A small helical binder faces a mixed chemical problem on this bacterial phosphoesterase. The site sets aromatic and aliphatic side chains, which favor burial, beside histidines and charged groups, which need polar partners if they lose their water.

Target sequence: MKIGIISDTHDHLIKIKEAVDIFLLHKVDLVLHAGDFVAPFSLHPLNDSGISWFGVFGNNDGEKEGLLKFSSGRIKESPFFIEEEGKKIALTHIFQEVEADIIIFGHTHKPQIEEKDGKLLINPGEACGWLSNKSSVVIFDLASFKPQLIYF

Starting 94-residue minibinder: SEEEKERRKMNKELAVYIRTLAKRYKKAKDAGDYKGMARFAKMQAEIGEFVGFEKMNRDTLRLLKKHAEIMEKDLGPDGKDIRKLRKEVERNLQ

Co-folded model of the target and the binder:
Amino acid sequence: MKIGIISDTHDHLIKIKEAVDIFLLHKVDLVLHAGDFVAPFSLHPLNDSGISWFGVFGNNDGEKEGLLKFSSGRIKESPFFIEEEGKKIALTHIFQEVEADIIIFGHTHKPQIEEKDGKLLINPGEACGWLSNKSSVVIFDLASFKPQLIYF
Amino acid sequence: SEEEKERRKMNKELAVYIRTLAKRYKKAKDAGDYKGMARFAKMQAEIGEFVGFEKMNRDTLRLLKKHAEIMEKDLGPDGKDIRKLRKEVERNLQ
Repeated sequence: MKIGIISDTHDHLIKIKEAVDIFLLHKVDLVLHAGDFVAPFSLHPLNDSGISWFGVFGNNDGEKEGLLKFSSGRIKESPFFIEEEGKKIALTHIFQEVEADIIIFGHTHKPQIEEKDGKLLINPGEACGWLSNKSSVVIFDLASFKPQLIYF
Repeated sequence: SEEEKERRKMNKELAVYIRTLAKRYKKAKDAGDYKGMARFAKMQAEIGEFVGFEKMNRDTLRLLKKHAEIMEKDLGPDGKDIRKLRKEVERNLQ
């Protein structure tokens, strides 16, 4: 199973669409969004992609009612747990030390992939590209347990 | 028709998005944050690339024109993308 990991899109529609195109090209089975969507309208690229997805609210996601409606409830409170292929995945916006095999987070807008205390920590960086002038996502192959950072 | 219902829903959603970007632009302008102003104007200008102008009703086009004119005036030479948007909106309003 391939997981597309994206965060901090900050309603930048064109970059969200570019990220979705990358996920489609890599045949991603599931997208996990670590928060800071901002505008409900910005969910259209993910919703239109045909890829299953979940997310968590970030600190800039004040329009929660709209985000819940537009996502059909796919956006959860942090931390959100998913089990896939025997691995426990935690999805959170702000990093939290939780029991999981993989902890996915965002907020810092800086890509980070590291192993710590038997856990894989993944921050895909910012998809919006506003702070670093460089958009990024991660493609995570769950079977091989290998993340791939992609800039665009 | 079902198509008309979906188009009406899209225009309502788009109007909210346009107003949200304009509010964020205004906040950046009031704070003297030129980089933020340019960011939100660029996002406004990109709407036509994501949603075809032919799918926008006249109220949505007028709303987009109103905010594009403000941003174009404020940004001057740096408002090239928003100026292009304003011209496309005007063509679709004739």

Every structure and outcome here is computed, with no laboratory measurement of affinity behind it. Each candidate is compared with the parent sequence, the best design so far. All swaps are in the binder.

## Larger rings

What happens with Y17W in helix 1, plus R39I and E49F in helix 2?

Prediction: The candidate ranks far lower, with no reliable pose. In the parent, Y17 hydrogen-bonds to the backbone of target D11 and packs against target D11, L13, A39 and F41. R39 meets target W130, and E49 meets target I14. Tryptophan may fit the tyrosine's place poorly, but no swap is isolated.

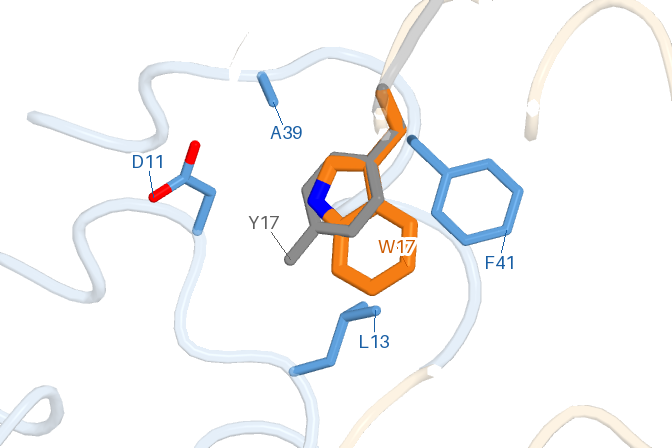
Y17W overlaid on the parent pose near target D11, L13, A39 and F41, with the old side chain gray, the new orange and target residues blue. Here and below, any dashes link polar atoms that lie close in one sampled model; the discussion ignores those that don't recur across predictions.

## An acid at 17

How do the same positions respond to Y17D, R39W and E49M?

Prediction: Binding is predicted to diminish sharply, and the placement is uncertain. Aspartate removes the ring and could bring negative charge near target D11, though the other swaps may contribute.

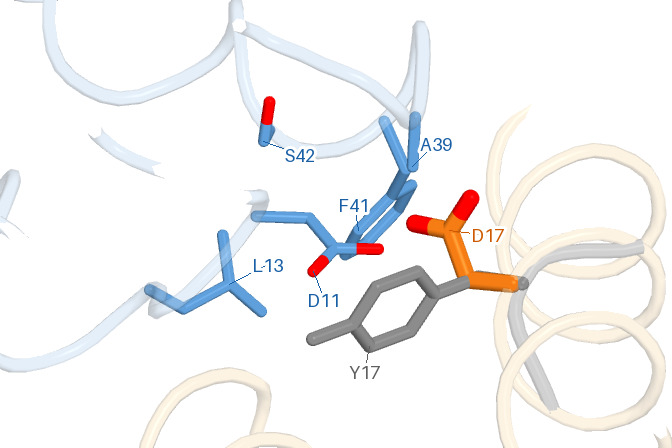
Y17D overlaid on the parent pose near target D11, L13, A39, F41 and S42.

## Along helix 2

What do Y34R and Q44F do?

Prediction: The pair is expected to enhance affinity and enters the parent sequence. Neither position steadily touches the target before or after, so contacts do not explain the gain.

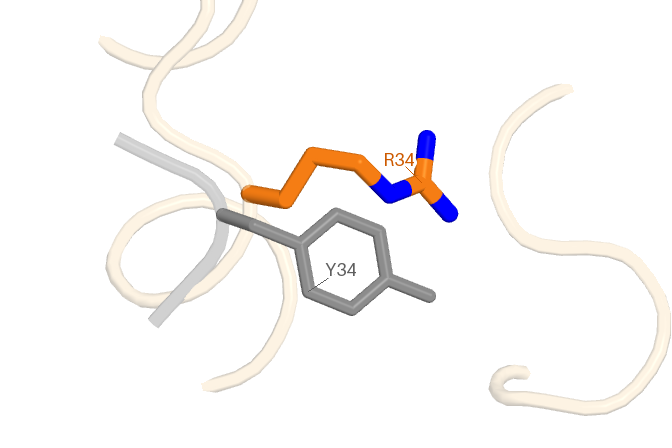
Y34R, with no target residue close enough to draw.

## Tyrosine at 39

How does R39Y fare alone?

Prediction: It ranks lower. Tyrosine keeps the packing on target W130, adds packing and a hydrogen bond with target H12, and hydrogen-bonds to the backbone of target C128. However, binder K42 and M43 lose target W130, and binder E49 loses target I14. Those losses may outweigh the additions.

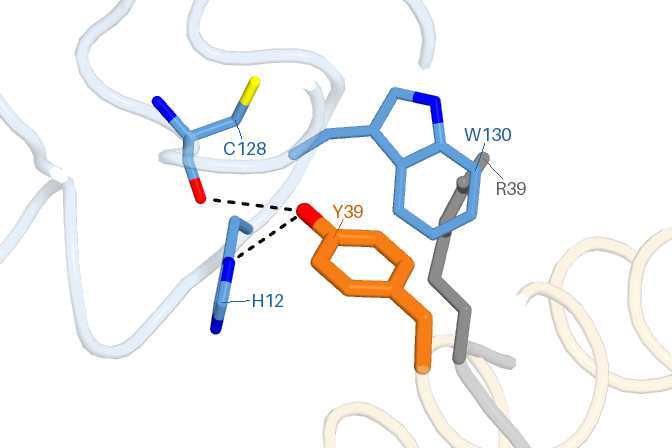
R39Y with target H12, C128 and W130.

## Replacing arginines

What follows from R24Y in helix 1 and R86K in helix 4?

Prediction: The pair is predicted to destabilize the complex severely, leaving no trustworthy pose. Binder R24 forms a salt bridge with target D11 that neutral tyrosine cannot make. R86 has no steady target contact, making R24Y the likelier, though unproven, cause.

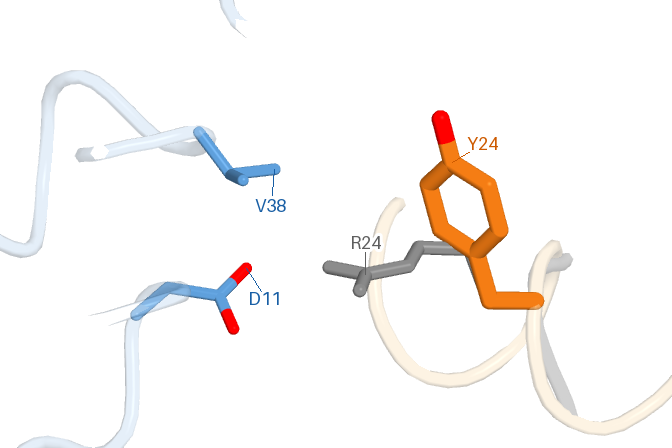
R24Y overlaid on the parent pose near target D11 and V38.

## Rearranging charge

Where do M10D, E13K and E49T lead?

Prediction: The candidate falls far down the ranking and cannot be placed confidently. Parent M10 and E13 both lie against target F41, with E13 also packing on target F70 and hydrogen-bonding to target H44. A short acid at 10 plausibly suits that aromatic surface poorly, but the charge reversal at 13 and the shorter residue at 49 could also matter.

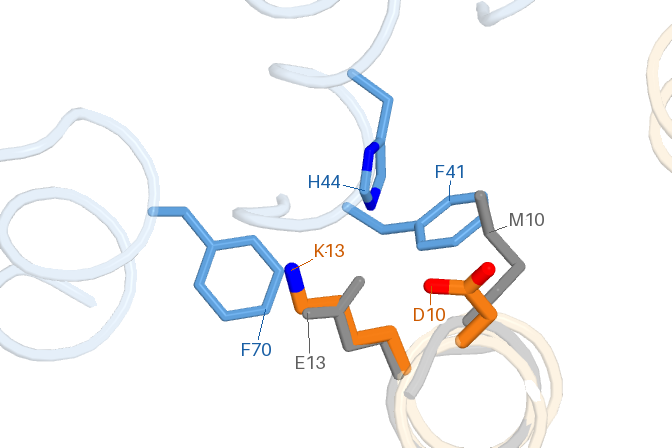
E13K and M10D overlaid on the parent pose near target F41, H44 and F70.

## Arginine and prolines

What is the effect of L14R, R24P and E49P?

Prediction: Expected affinity drops steeply, and no dependable pose emerges. L14R puts charge where leucine covers target F41, and R24P removes the partner of target D11. Prolines also lack the backbone NH that helices rely on, so several explanations compete.

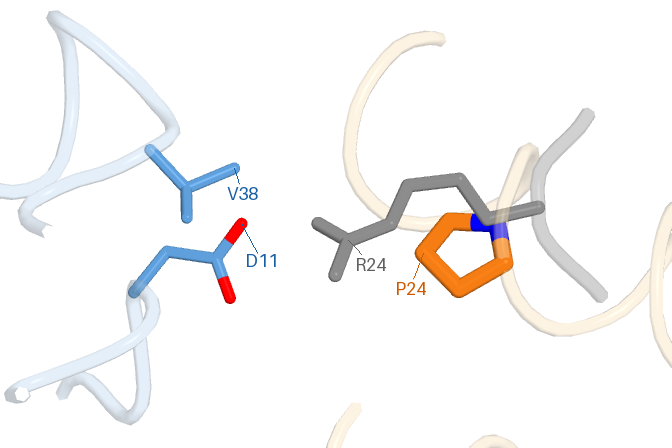
R24P overlaid on the parent pose near target D11 and V38.

## Lysine at 39

Does R39K change anything?

Prediction: The ranking is essentially unchanged, and the parent stays. Lysine packs on target W130 as arginine does, suggesting that either long, flexible cation serves.

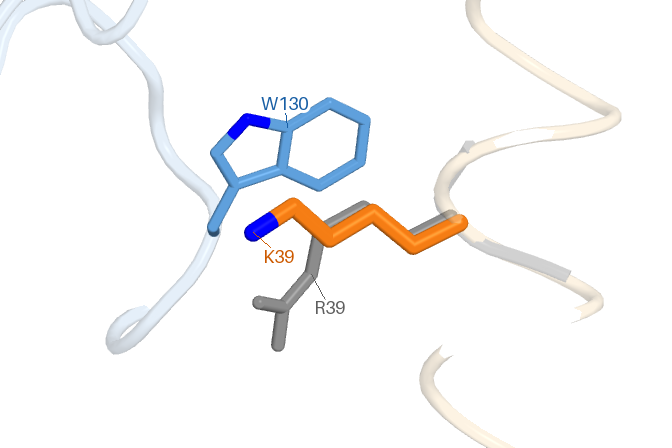
R39K with target W130.

## Aliphatic side chains

What comes of L14V, Y17L and F50L?

Prediction: Together they are expected to reduce affinity greatly, and the pose becomes unreliable. All three parent residues touch target F41, and F50 also reaches target L13 and P45. The replacements are hydrophobic but smaller, so they may leave gaps, and L17 cannot supply tyrosine's hydrogen bond.

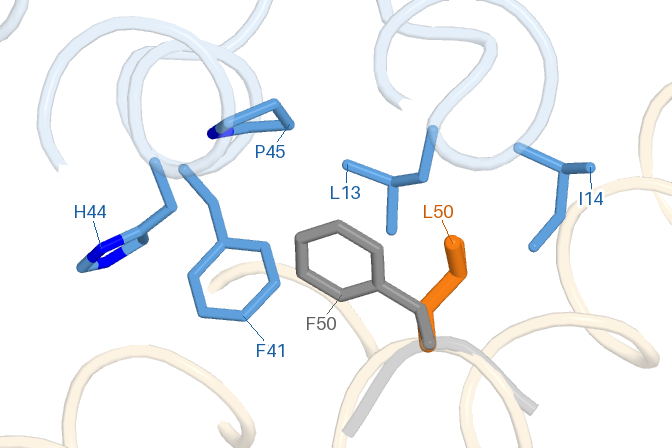
F50L overlaid on the parent pose near target L13, I14, F41, H44 and P45.

## Aspartate, glycine and glutamine

How do E13D, R39G and E49Q compare with the parent?

Prediction: They rank much lower, without a convincing placement. Aspartate may fall short of target F41, H44 and F70, glycine offers target W130 no side chain, and glutamine removes a charge beside target I14. Their separate effects are unknown.

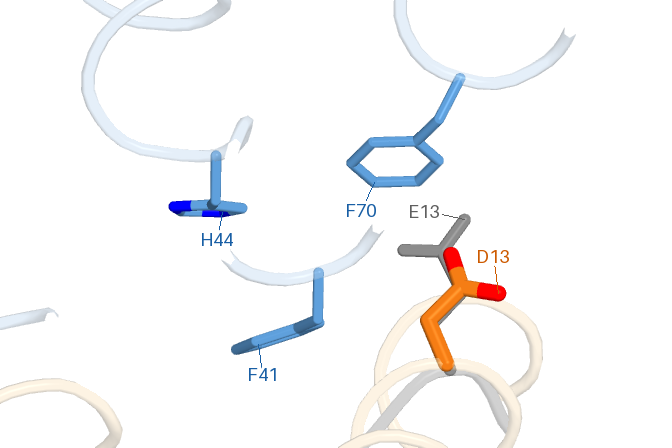
E13D with target F41, H44 and F70.

## Redistributing polar groups

What do Y17F, M43Q and E46W bring?

Prediction: A large loss of binding is predicted. F17 retains tyrosine's packing but loses the hydrogen bond to the backbone of target D11. W46 still meets target I14 but loses glutamate's hydrogen bond to target H12. Q43 keeps target W130 and bonds to the backbone of target H10, while giving up packing on target D11 and H12. Together, these changes suggest that the placement of polar groups matters.

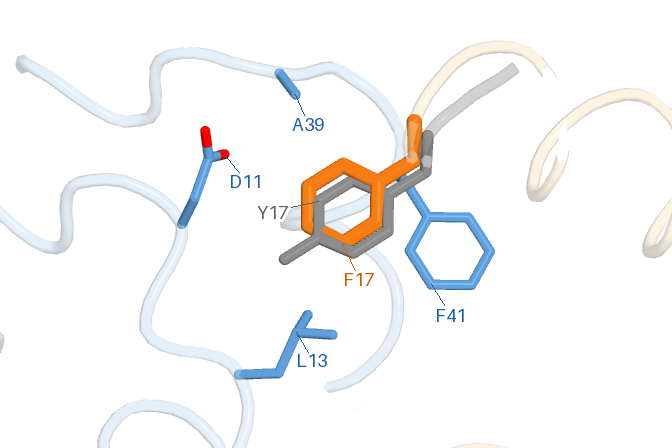
Y17F with target D11, L13, A39 and F41.

## Lysine at 8

What about R8K in helix 1?

Prediction: It ranks about level and is not retained. The charge is conserved, and neither side chain steadily contacts the target.

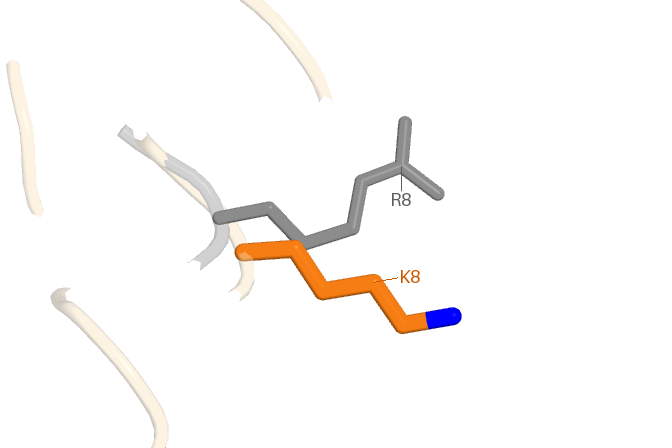
R8K, with no target residue within drawing range.

## Across three helices

How does the complex respond to M10W, G48M and D81E?

Prediction: The set is predicted to boost binding and becomes the parent sequence. W10 packs on target F41 as methionine does, while positions 48 and 81 have no steady target contact. The pose shifts: binder R24 exchanges its salt bridge with target D11 for a hydrogen bond to the backbone of target H10. Binder R24 and F40 now pack on target W130, while R39 leaves it and E13 leaves target F41. This candidate alone cannot assign credit.

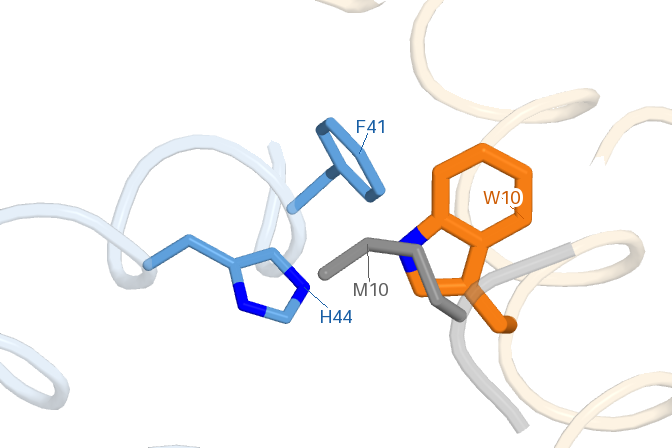
M10W with target F41 and H44.

## Glycine at 48

What happens when M48G restores the original residue in helix 2?

Prediction: The reversal is expected to reduce affinity, so M48 stays. Neither residue steadily touches the target, yet the pose shifts and the contact changes just described for binder E13, R24, R39 and F40 reverse. Methionine therefore seems to act indirectly, perhaps by steadying the helix or packing within the binder.

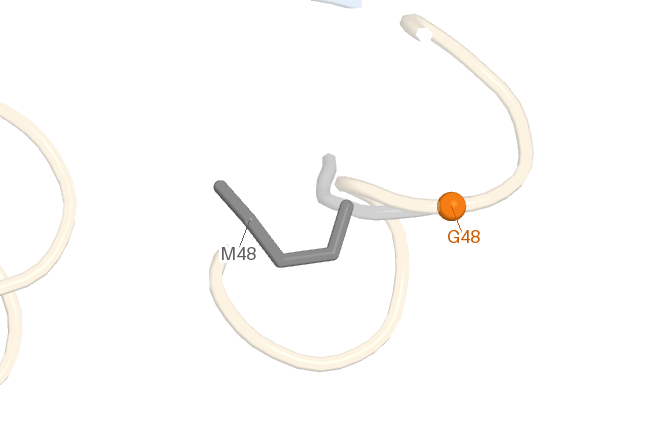
M48G, with the old binder overlaid on the new pose and no target residue close enough to draw.

## Leucine at 13

How does E13L fare?

Prediction: The swap is predicted to stabilize the complex and is carried forward. Glutamate in this parent packs only on target F70, whereas leucine reaches both target F41 and F70. A nonpolar side chain probably covers these rings without the cost of stripping water from a carboxylate.

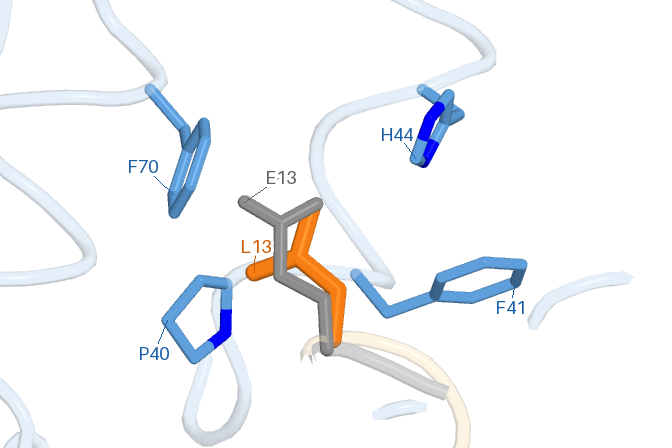
E13L with target P40, F41, H44 and F70.

## Revisiting 39

Does R39K behave differently in this parent?

Prediction: Again the ranking hardly moves, and arginine remains. It only grazes target W130 and L131, while lysine brushes target W130 and N133, consistent with a peripheral role.

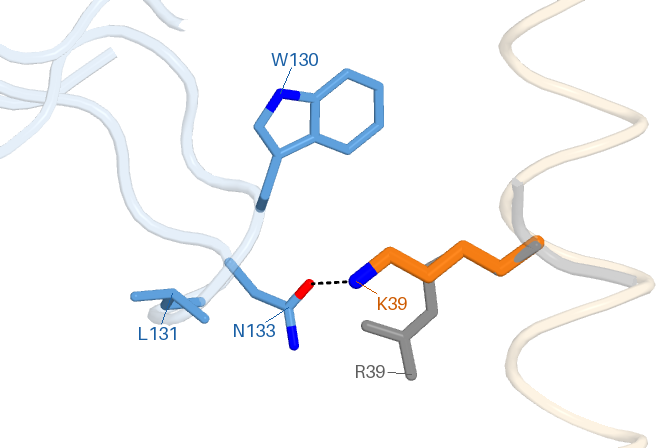
R39K with target W130, L131 and N133.

## What the predictions favor

The best design carries M10W, E13L, Y34R, Q44F, G48M and D81E. It ranks far above the start, with a confidently modelled interface.

Final sequence: SEEEKERRKWNKLLAVYIRTLAKRYKKAKDAGDRKGMARFAKMFAEIMEFVGFEKMNRDTLRLLKKHAEIMEKDLGPDGKEIRKLRKEVERNLQ

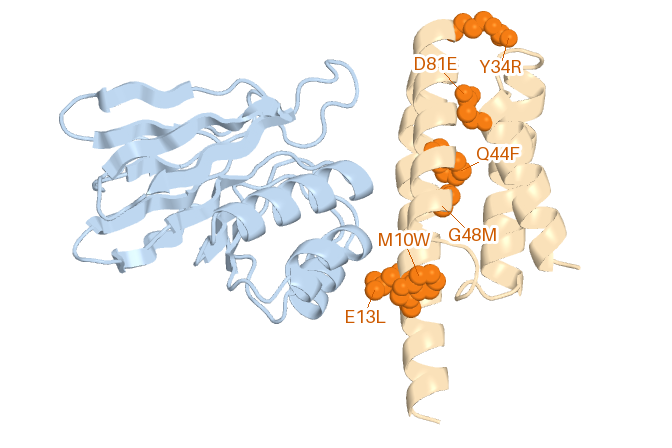
The final complex, with the target pale blue, the binder pale orange and side chains that differ from the start as orange spheres.

The predictions favor hydrophobic cover at both ends of the site. Binder W10, L13, L14, Y17 and V51 surround target F41, while binder L21, R24, F40, M43 and I47 meet target W130. Binder I47 and F50 also cover target I14.

Polar anchors complete the modelled interface: binder Y17 hydrogen-bonds to the backbone of target D11, and binder R24 to target H10. Both appear worth keeping, although they are only ever replaced alongside other swaps. Single swaps support leucine over glutamate at 13, methionine over glycine at 48, and arginine or lysine over tyrosine at 39.

The results argue against combinations that shrink or add charge to the cover over target F41, against helical prolines, and against new contacts that displace existing packing.